Engineer: An arginine juts from a helix of our target, the ribosomal-protein-alanine N-acetyltransferase from Thermoprotei, beside a stretch of nonpolar side chains. How does the minibinder meet it?

The target sequence is MLRIRRAKPSDMEKVAVLEEKCFRYPYPRTLLHMLCALYPELFLVAELGNEVVGYVSAVVKRGDVGHIVSICVDPQYRRRGVGKRLMQEVERVLVELFGVKSIRLEVRVSNIPAINLYKSLGYRIVDKLRNYYPDGEDAYVMYKNVKE

The starting binder is MKVRVVDVLSDNDDVEAEMEEEKFEELLREVVRVLREEGYRVVRASSGDVPPGARPVLQYVKRDGDKISRFVVYYEPDTGKYVIVYNYEMRAQ

Folding the sequences together gives this model.
Amino acid sequence: MLRIRRAKPSDMEKVAVLEEKCFRYPYPRTLLHMLCALYPELFLVAELGNEVVGYVSAVVKRGDVGHIVSICVDPQYRRRGVGKRLMQEVERVLVELFGVKSIRLEVRVSNIPAINLYKSLGYRIVDKLRNYYPDGEDAYVMYKNVKE
Amino acid sequence: MKVRVVDVLSDNDDVEAEMEEEKFEELLREVVRVLREEGYRVVRASSGDVPPGARPVLQYVKRDGDKISRFVVYYEPDTGKYVIVYNYEMRAQ
């Protein structure tokens, strides 16, 4: 029933609604459209039935690093493995299509559920960025090495 | 053709992508439509708004009190790249 697929430009309105549900400082629609167009293979939506219930966006940085830019699951659909499925699929694409050797993300230090998910997927905390978010909250930097 | 996006993530590394010219033109049309809906207004992009030797393509600006958001596109003939400068402080989330 849950399906992960590439986003289409027509999905960005639904993604913008999800952004408002997930984040204090949601991305503007222009940024969502730009991310979708720059790396369409790495902008994925999760569908349950006909409803978009989550998304993930990633980019590739020099040095073969995948960078998870944003991930959001509609609060009404949490604790059903949607975030894990989104992460697993975007990681697969980063490795298989783009050949990345590591994957990076940033996460609010207060977001314990997300941190625990990333640890379960093999990410480690490697740094902390002071005052990273607009409200002054710090971020952890987390990394995963994906090939040996 | 290569497209580089500056200041997309606060780690100071630019994001680069390759795409056909038609796809880049489609990207710009969609982004401009959304910029206008979000209250950005077109501003003449001049040589002073871009690095020396670059050719300005477009600029949109939104003023919200004291906060100014900019979307600038220019072309670098020496590298053959289009460069997008999106002065939005994007944080990975």

Analyst: Every structure and binding outcome here is a computed prediction, and none comes from an experiment. That arginine, target R29, pairs with glutamates on the binder's helix. The binder's strands cover target M34, L38 and Y39 and extend to K61, while its tail reaches target Y27, S70 and Y132.

Engineer: The first trial is Y86Q, in the binder's fifth strand. The tyrosine hydrogen-bonds to target T30 and lies against T30, L31 and M34. What happens?

Analyst: The design is predicted to bind far better and becomes the running best. Glutamine keeps the hydrogen bond without the ring's packing. The binder shifts, bringing its V8 to target L31 and its S10 to target E106 and Y132, while its D13 loses contacts with target K61. Removing the ring may allow a better overall fit.

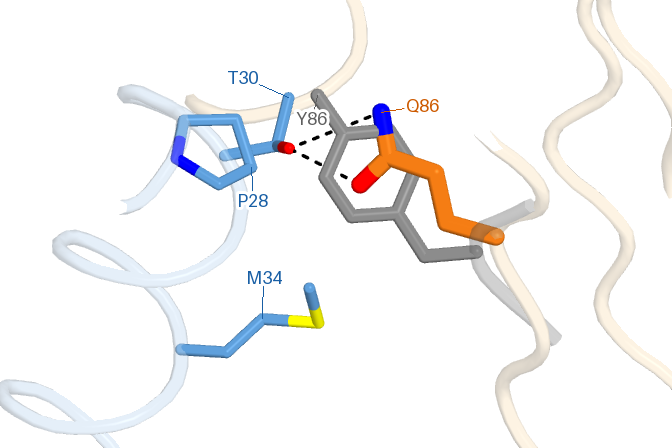
Y86Q, with the old binder laid onto the new pose, the old side chain gray, the new one orange, and target P28, T30 and M34 blue. In every panel, a dashed line is a polar contact in that particular model; only those that persist from model to model count as bonds in the text.

Engineer: V34, on the binder's helix, rests against target R29 and T30. What about V34E?

Analyst: It is a far poorer predicted binder. No reliable pose emerges, so the glutamate's contacts are unknown. Partly burying a charge may cost more than the nearby arginine can repay.

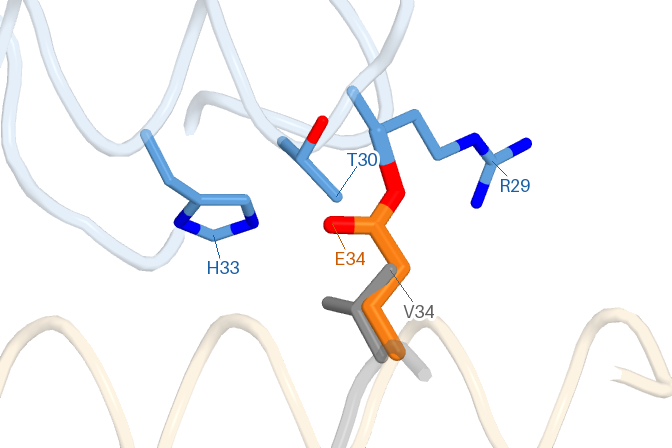
V34E beside target R29, T30 and H33.

Engineer: A turn earlier, binder V31 touches target T30. How does V31I fare?

Analyst: Predicted binding is about the same, so valine stays. Isoleucine contacts target M34 instead, apparently an even trade.

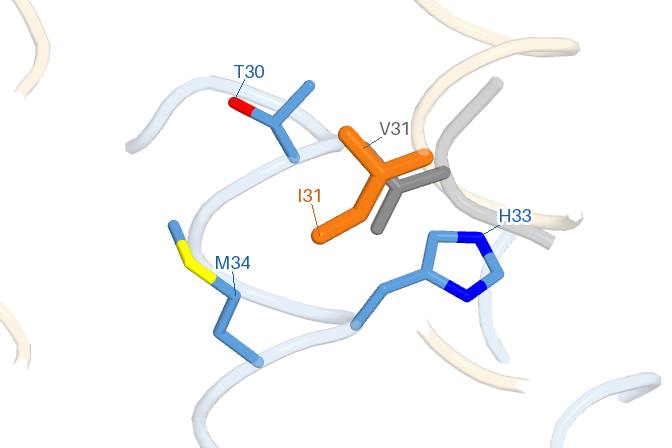
V31I with target T30, H33 and M34.

Engineer: Y88M changes a binder loop residue that has no consistent target contact in the running best. Does it matter?

Analyst: The variant is predicted to bind far worse. Methionine finds no lasting contact either, but the pose moves and binder S10 loses its hydrogen bond to target E106. Direct contacts don't explain this, though the tyrosine might support the loop's shape.

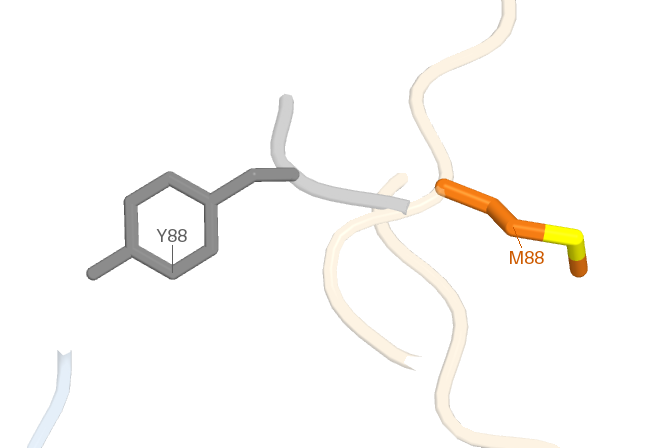
Y88M, with the old binder overlaid on the new pose and no target residue near enough to draw.

Engineer: Back at binder V34, against target R29 and T30, what does V34L do?

Analyst: That gives a poorer predicted binder. Leucine keeps those contacts and adds target H33, but binder F71 leaves target M34 and the bond from binder S10 to target E106 disappears. Since glutamate also fares poorly, the position seems to suit a compact nonpolar side chain.

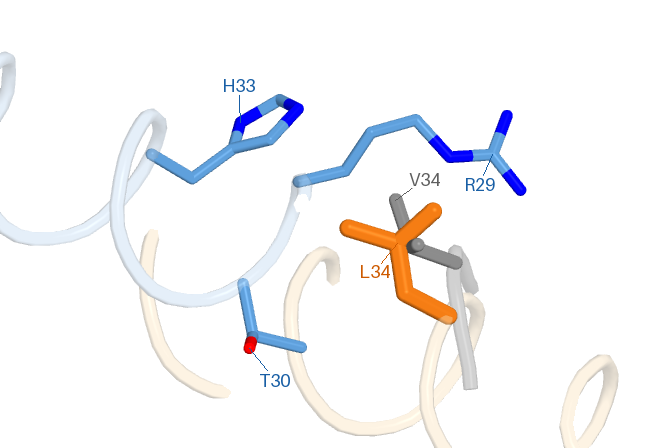
V34L near target R29, T30 and H33.

Engineer: In the binder's first strand, L9 lies against target V59, K61 and H67. And L9Q?

Analyst: It is predicted to bind far worse. Glutamine settles against nothing on the target, and neighboring binder V8 and S10 lose their contacts too. A polar amide is probably a poor substitute for leucine in seating this strand.

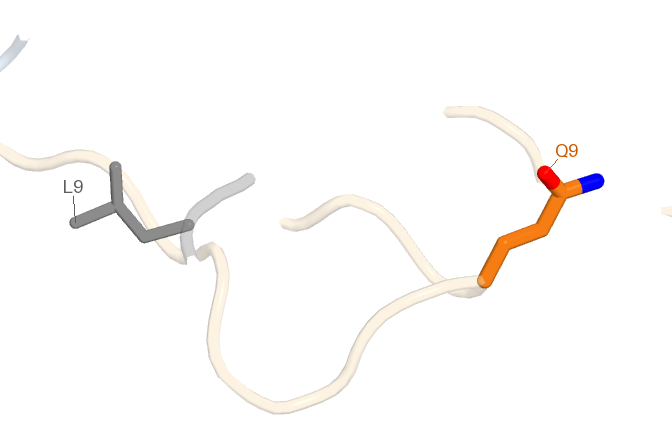
L9Q, with the old binder overlaid on the new pose and no target residue within drawing range.

Engineer: On the binder's helix, E37 forms a salt bridge with target R29 but sits near the like-charged target E13. What comes of E37W?

Analyst: The result is a poorer predicted binder. Tryptophan has no stable partner, and binder E38 also loses its bridge to R29, among other losses. Giving up that charge pairing likely outweighs any relief from repulsion. The running best still carries only Y86Q.

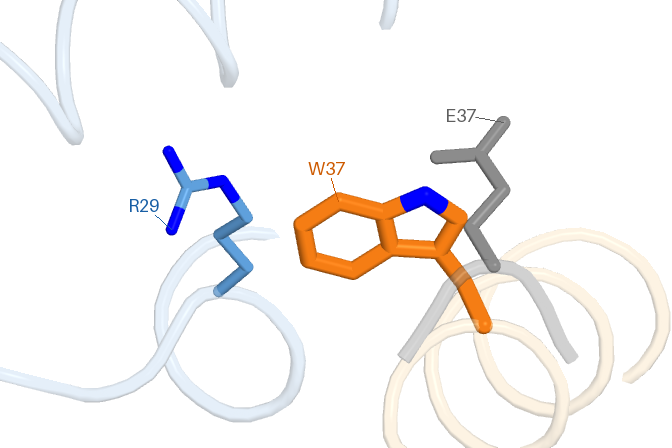
E37W beside target R29.

Engineer: D7, in the binder's first strand, makes no regular contact with the target. How about D7L?

Analyst: This one is predicted to bind better, making Y86Q+D7L the running best. Leucine meets target L31, M34 and L38, and the pose shifts, costing binder V5, V8 and L9 some contacts. Covering that hydrophobic patch with a nonpolar group, in place of a carboxylate, plausibly explains the gain.

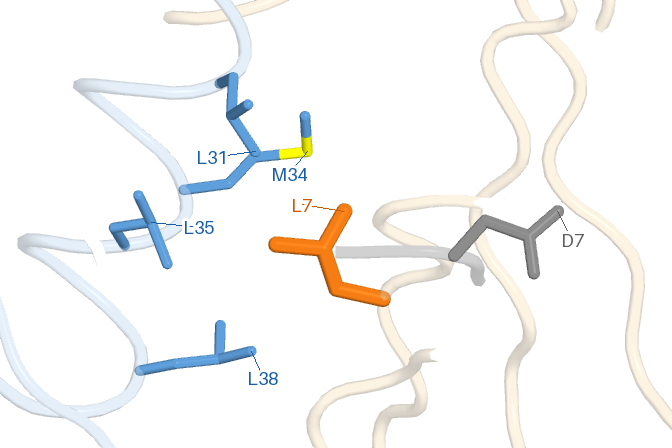
D7L with target L31, M34, L35 and L38, the old binder laid onto the new pose.

Engineer: L7V then changes that same leucine, which lies on target L31, M34 and L38. What follows?

Analyst: Valine makes a better predicted binder and is carried forward. It keeps M34 and L38, while binder M90 takes up L31. Backbone hydrogen bonds also form from binder D14 to target K61 and from binder R91 to target Y27. The smaller side chain may cover the patch while letting its surroundings settle.

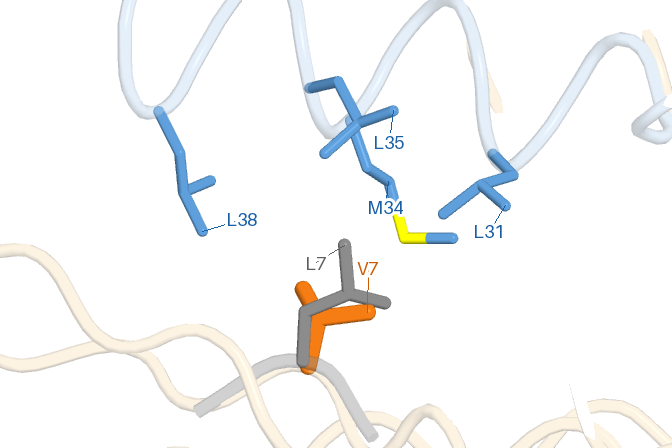
L7V facing target L31, M34, L35 and L38.

Engineer: E38, on the binder's helix, has a salt bridge to target R29. What does E38D change?

Analyst: Predicted binding hardly moves, and the edit is not kept. Aspartate preserves the bridge, suggesting that either length of acid serves here.

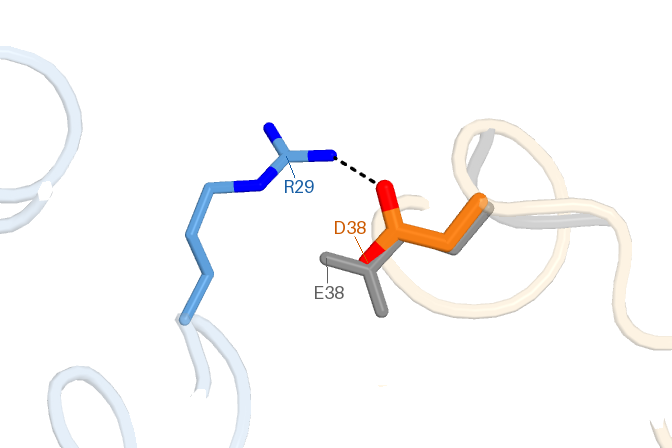
E38D next to target R29.

Engineer: Earlier in that helix, binder L27 sits against target H33, M34 and A37. What about L27K?

Analyst: The design is predicted to bind far worse. Of those partners, lysine retains only A37, and binder F71 also comes off M34. Binder M19 and V31 gain contacts, but these apparently cannot offset placing a charge on a largely nonpolar surface.

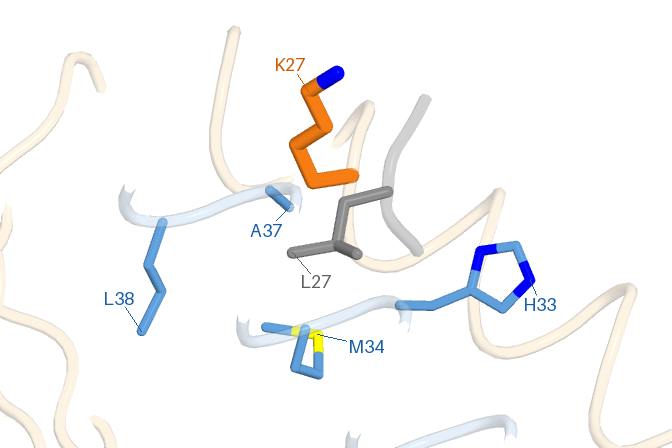
L27K among target H33, M34, A37 and L38.

Engineer: D14, in the binder's second strand, has a backbone hydrogen bond to target K61. How does D14W compare?

Analyst: It comes out about level in predicted binding, so aspartate remains. Tryptophan only grazes K61, which suggests this side chain contributes little to the interface.

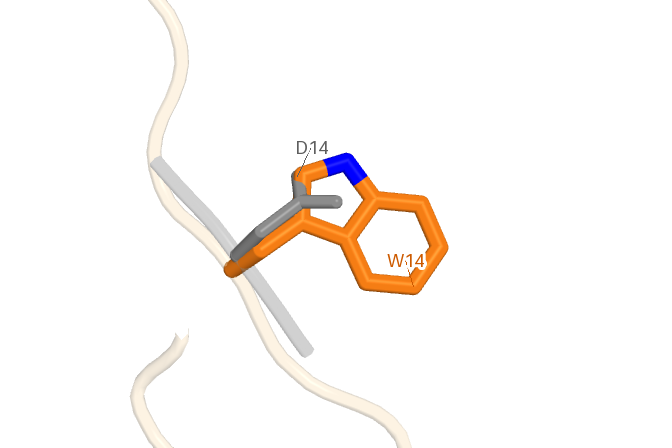
D14W, with no target residue close enough to show.

Engineer: V31N returns to the binder valine that touches target T30. What is the outcome?

Analyst: A far poorer predicted binder results. Asparagine still touches T30, but binder M90 loses target P28 and L31. With isoleucine tolerated here, the likely requirement is nonpolar character, since an amide is costly to shield from water without hydrogen-bond partners.

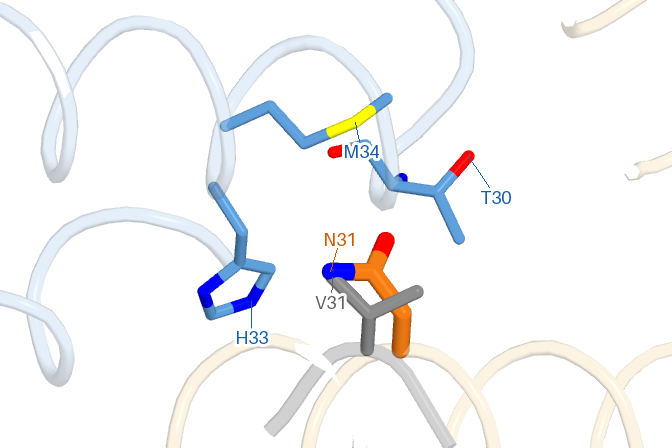
V31N alongside target T30, H33 and M34.

Engineer: Binder V15, in the second strand, nestles against target L38, Y39 and V59. And V15I?

Analyst: Predicted binding is essentially unchanged, and the running best stands. Isoleucine holds Y39 and V59, while binder V5 takes over the contact with L38. There seems to be room for the extra carbon but no reward for it.

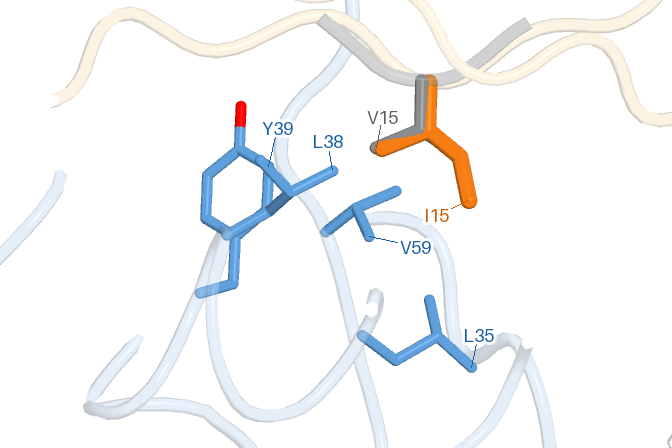
V15I with target L35, L38, Y39 and V59.

Engineer: What does E37D do to the binder glutamate that bridges to target R29 and lies near target E13?

Analyst: The variant is predicted to bind about as well, and glutamate stays. Aspartate only brushes R29, so this particular bridge appears dispensable. Tryptophan's penalty may instead reflect its bulk, the missing charge or the accompanying loss of binder E38's bridge.

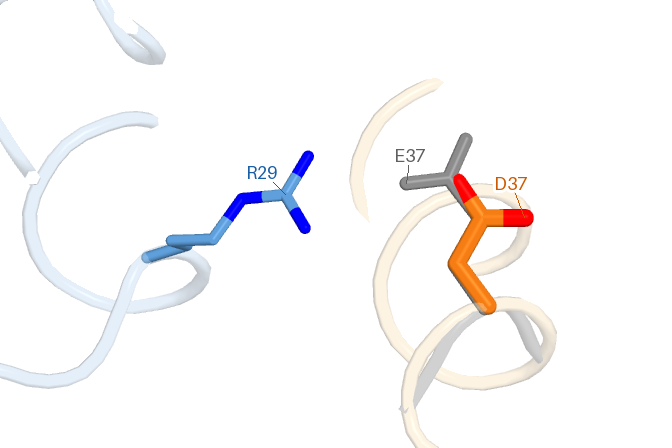
E37D near target R29.

Engineer: In the binder's second strand, D13 forms a salt bridge with target K61. What about D13N?

Analyst: It is neither a better nor a poorer predicted binder, and is not adopted. Asparagine hydrogen-bonds to K61, so a neutral polar partner seems sufficient. Elsewhere, binder Y88 gains target Y27 and L31, while binder M90 loses target P28.

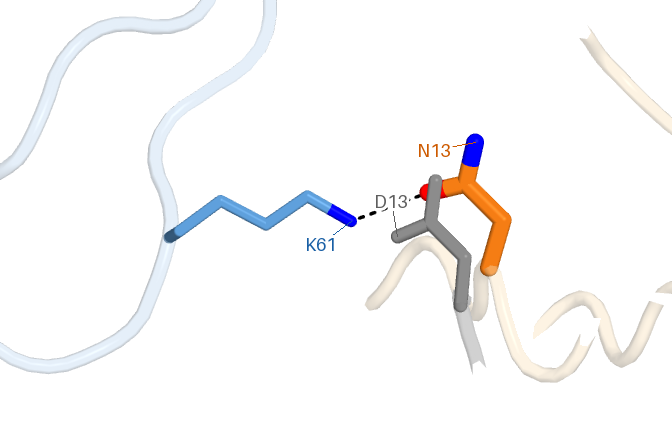
D13N beside target K61.

Engineer: Which design is best overall?

Analyst: It is Y86Q+D7V relative to the start, and it is predicted to bind far better than that design, with a confidently modelled interface.

Its sequence is MKVRVVVVLSDNDDVEAEMEEEKFEELLREVVRVLREEGYRVVRASSGDVPPGARPVLQYVKRDGDKISRFVVYYEPDTGKYVIVQNYEMRAQ

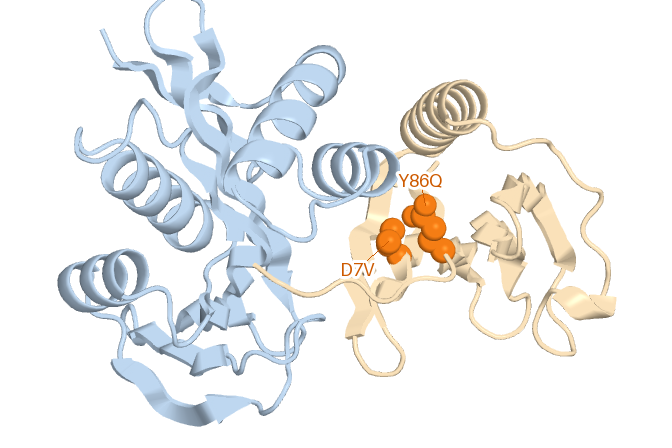
The whole final complex, with the target pale blue, the binder pale orange, and the changed side chains V7 and Q86 as orange spheres.

Engineer: So what does this target want from a binder?

Analyst: The predictions favor closely fitting nonpolar side chains along the target helix from T30 to L38. On the binder, that means valine at 7 and 34, where leucine does less well, leucine at 27, and valine or isoleucine at 15 and 31. They also favor leucine at 9, glutamine over tyrosine at 86 beside target T30, and tyrosine at 88, whose role may be indirect.

The polar contacts look more forgiving. Either acid serves at binder 37 or 38 near target R29, and aspartate or asparagine at binder 13 near target K61. The binder's tail hydrogen-bonds to target E19, Y27, V69, S70 and Y132, though no trial tests those residues. The predictions argue against charge at binder 7, 27 or 34, polar amides at 9 or 31, and tryptophan in place of the acid at 37.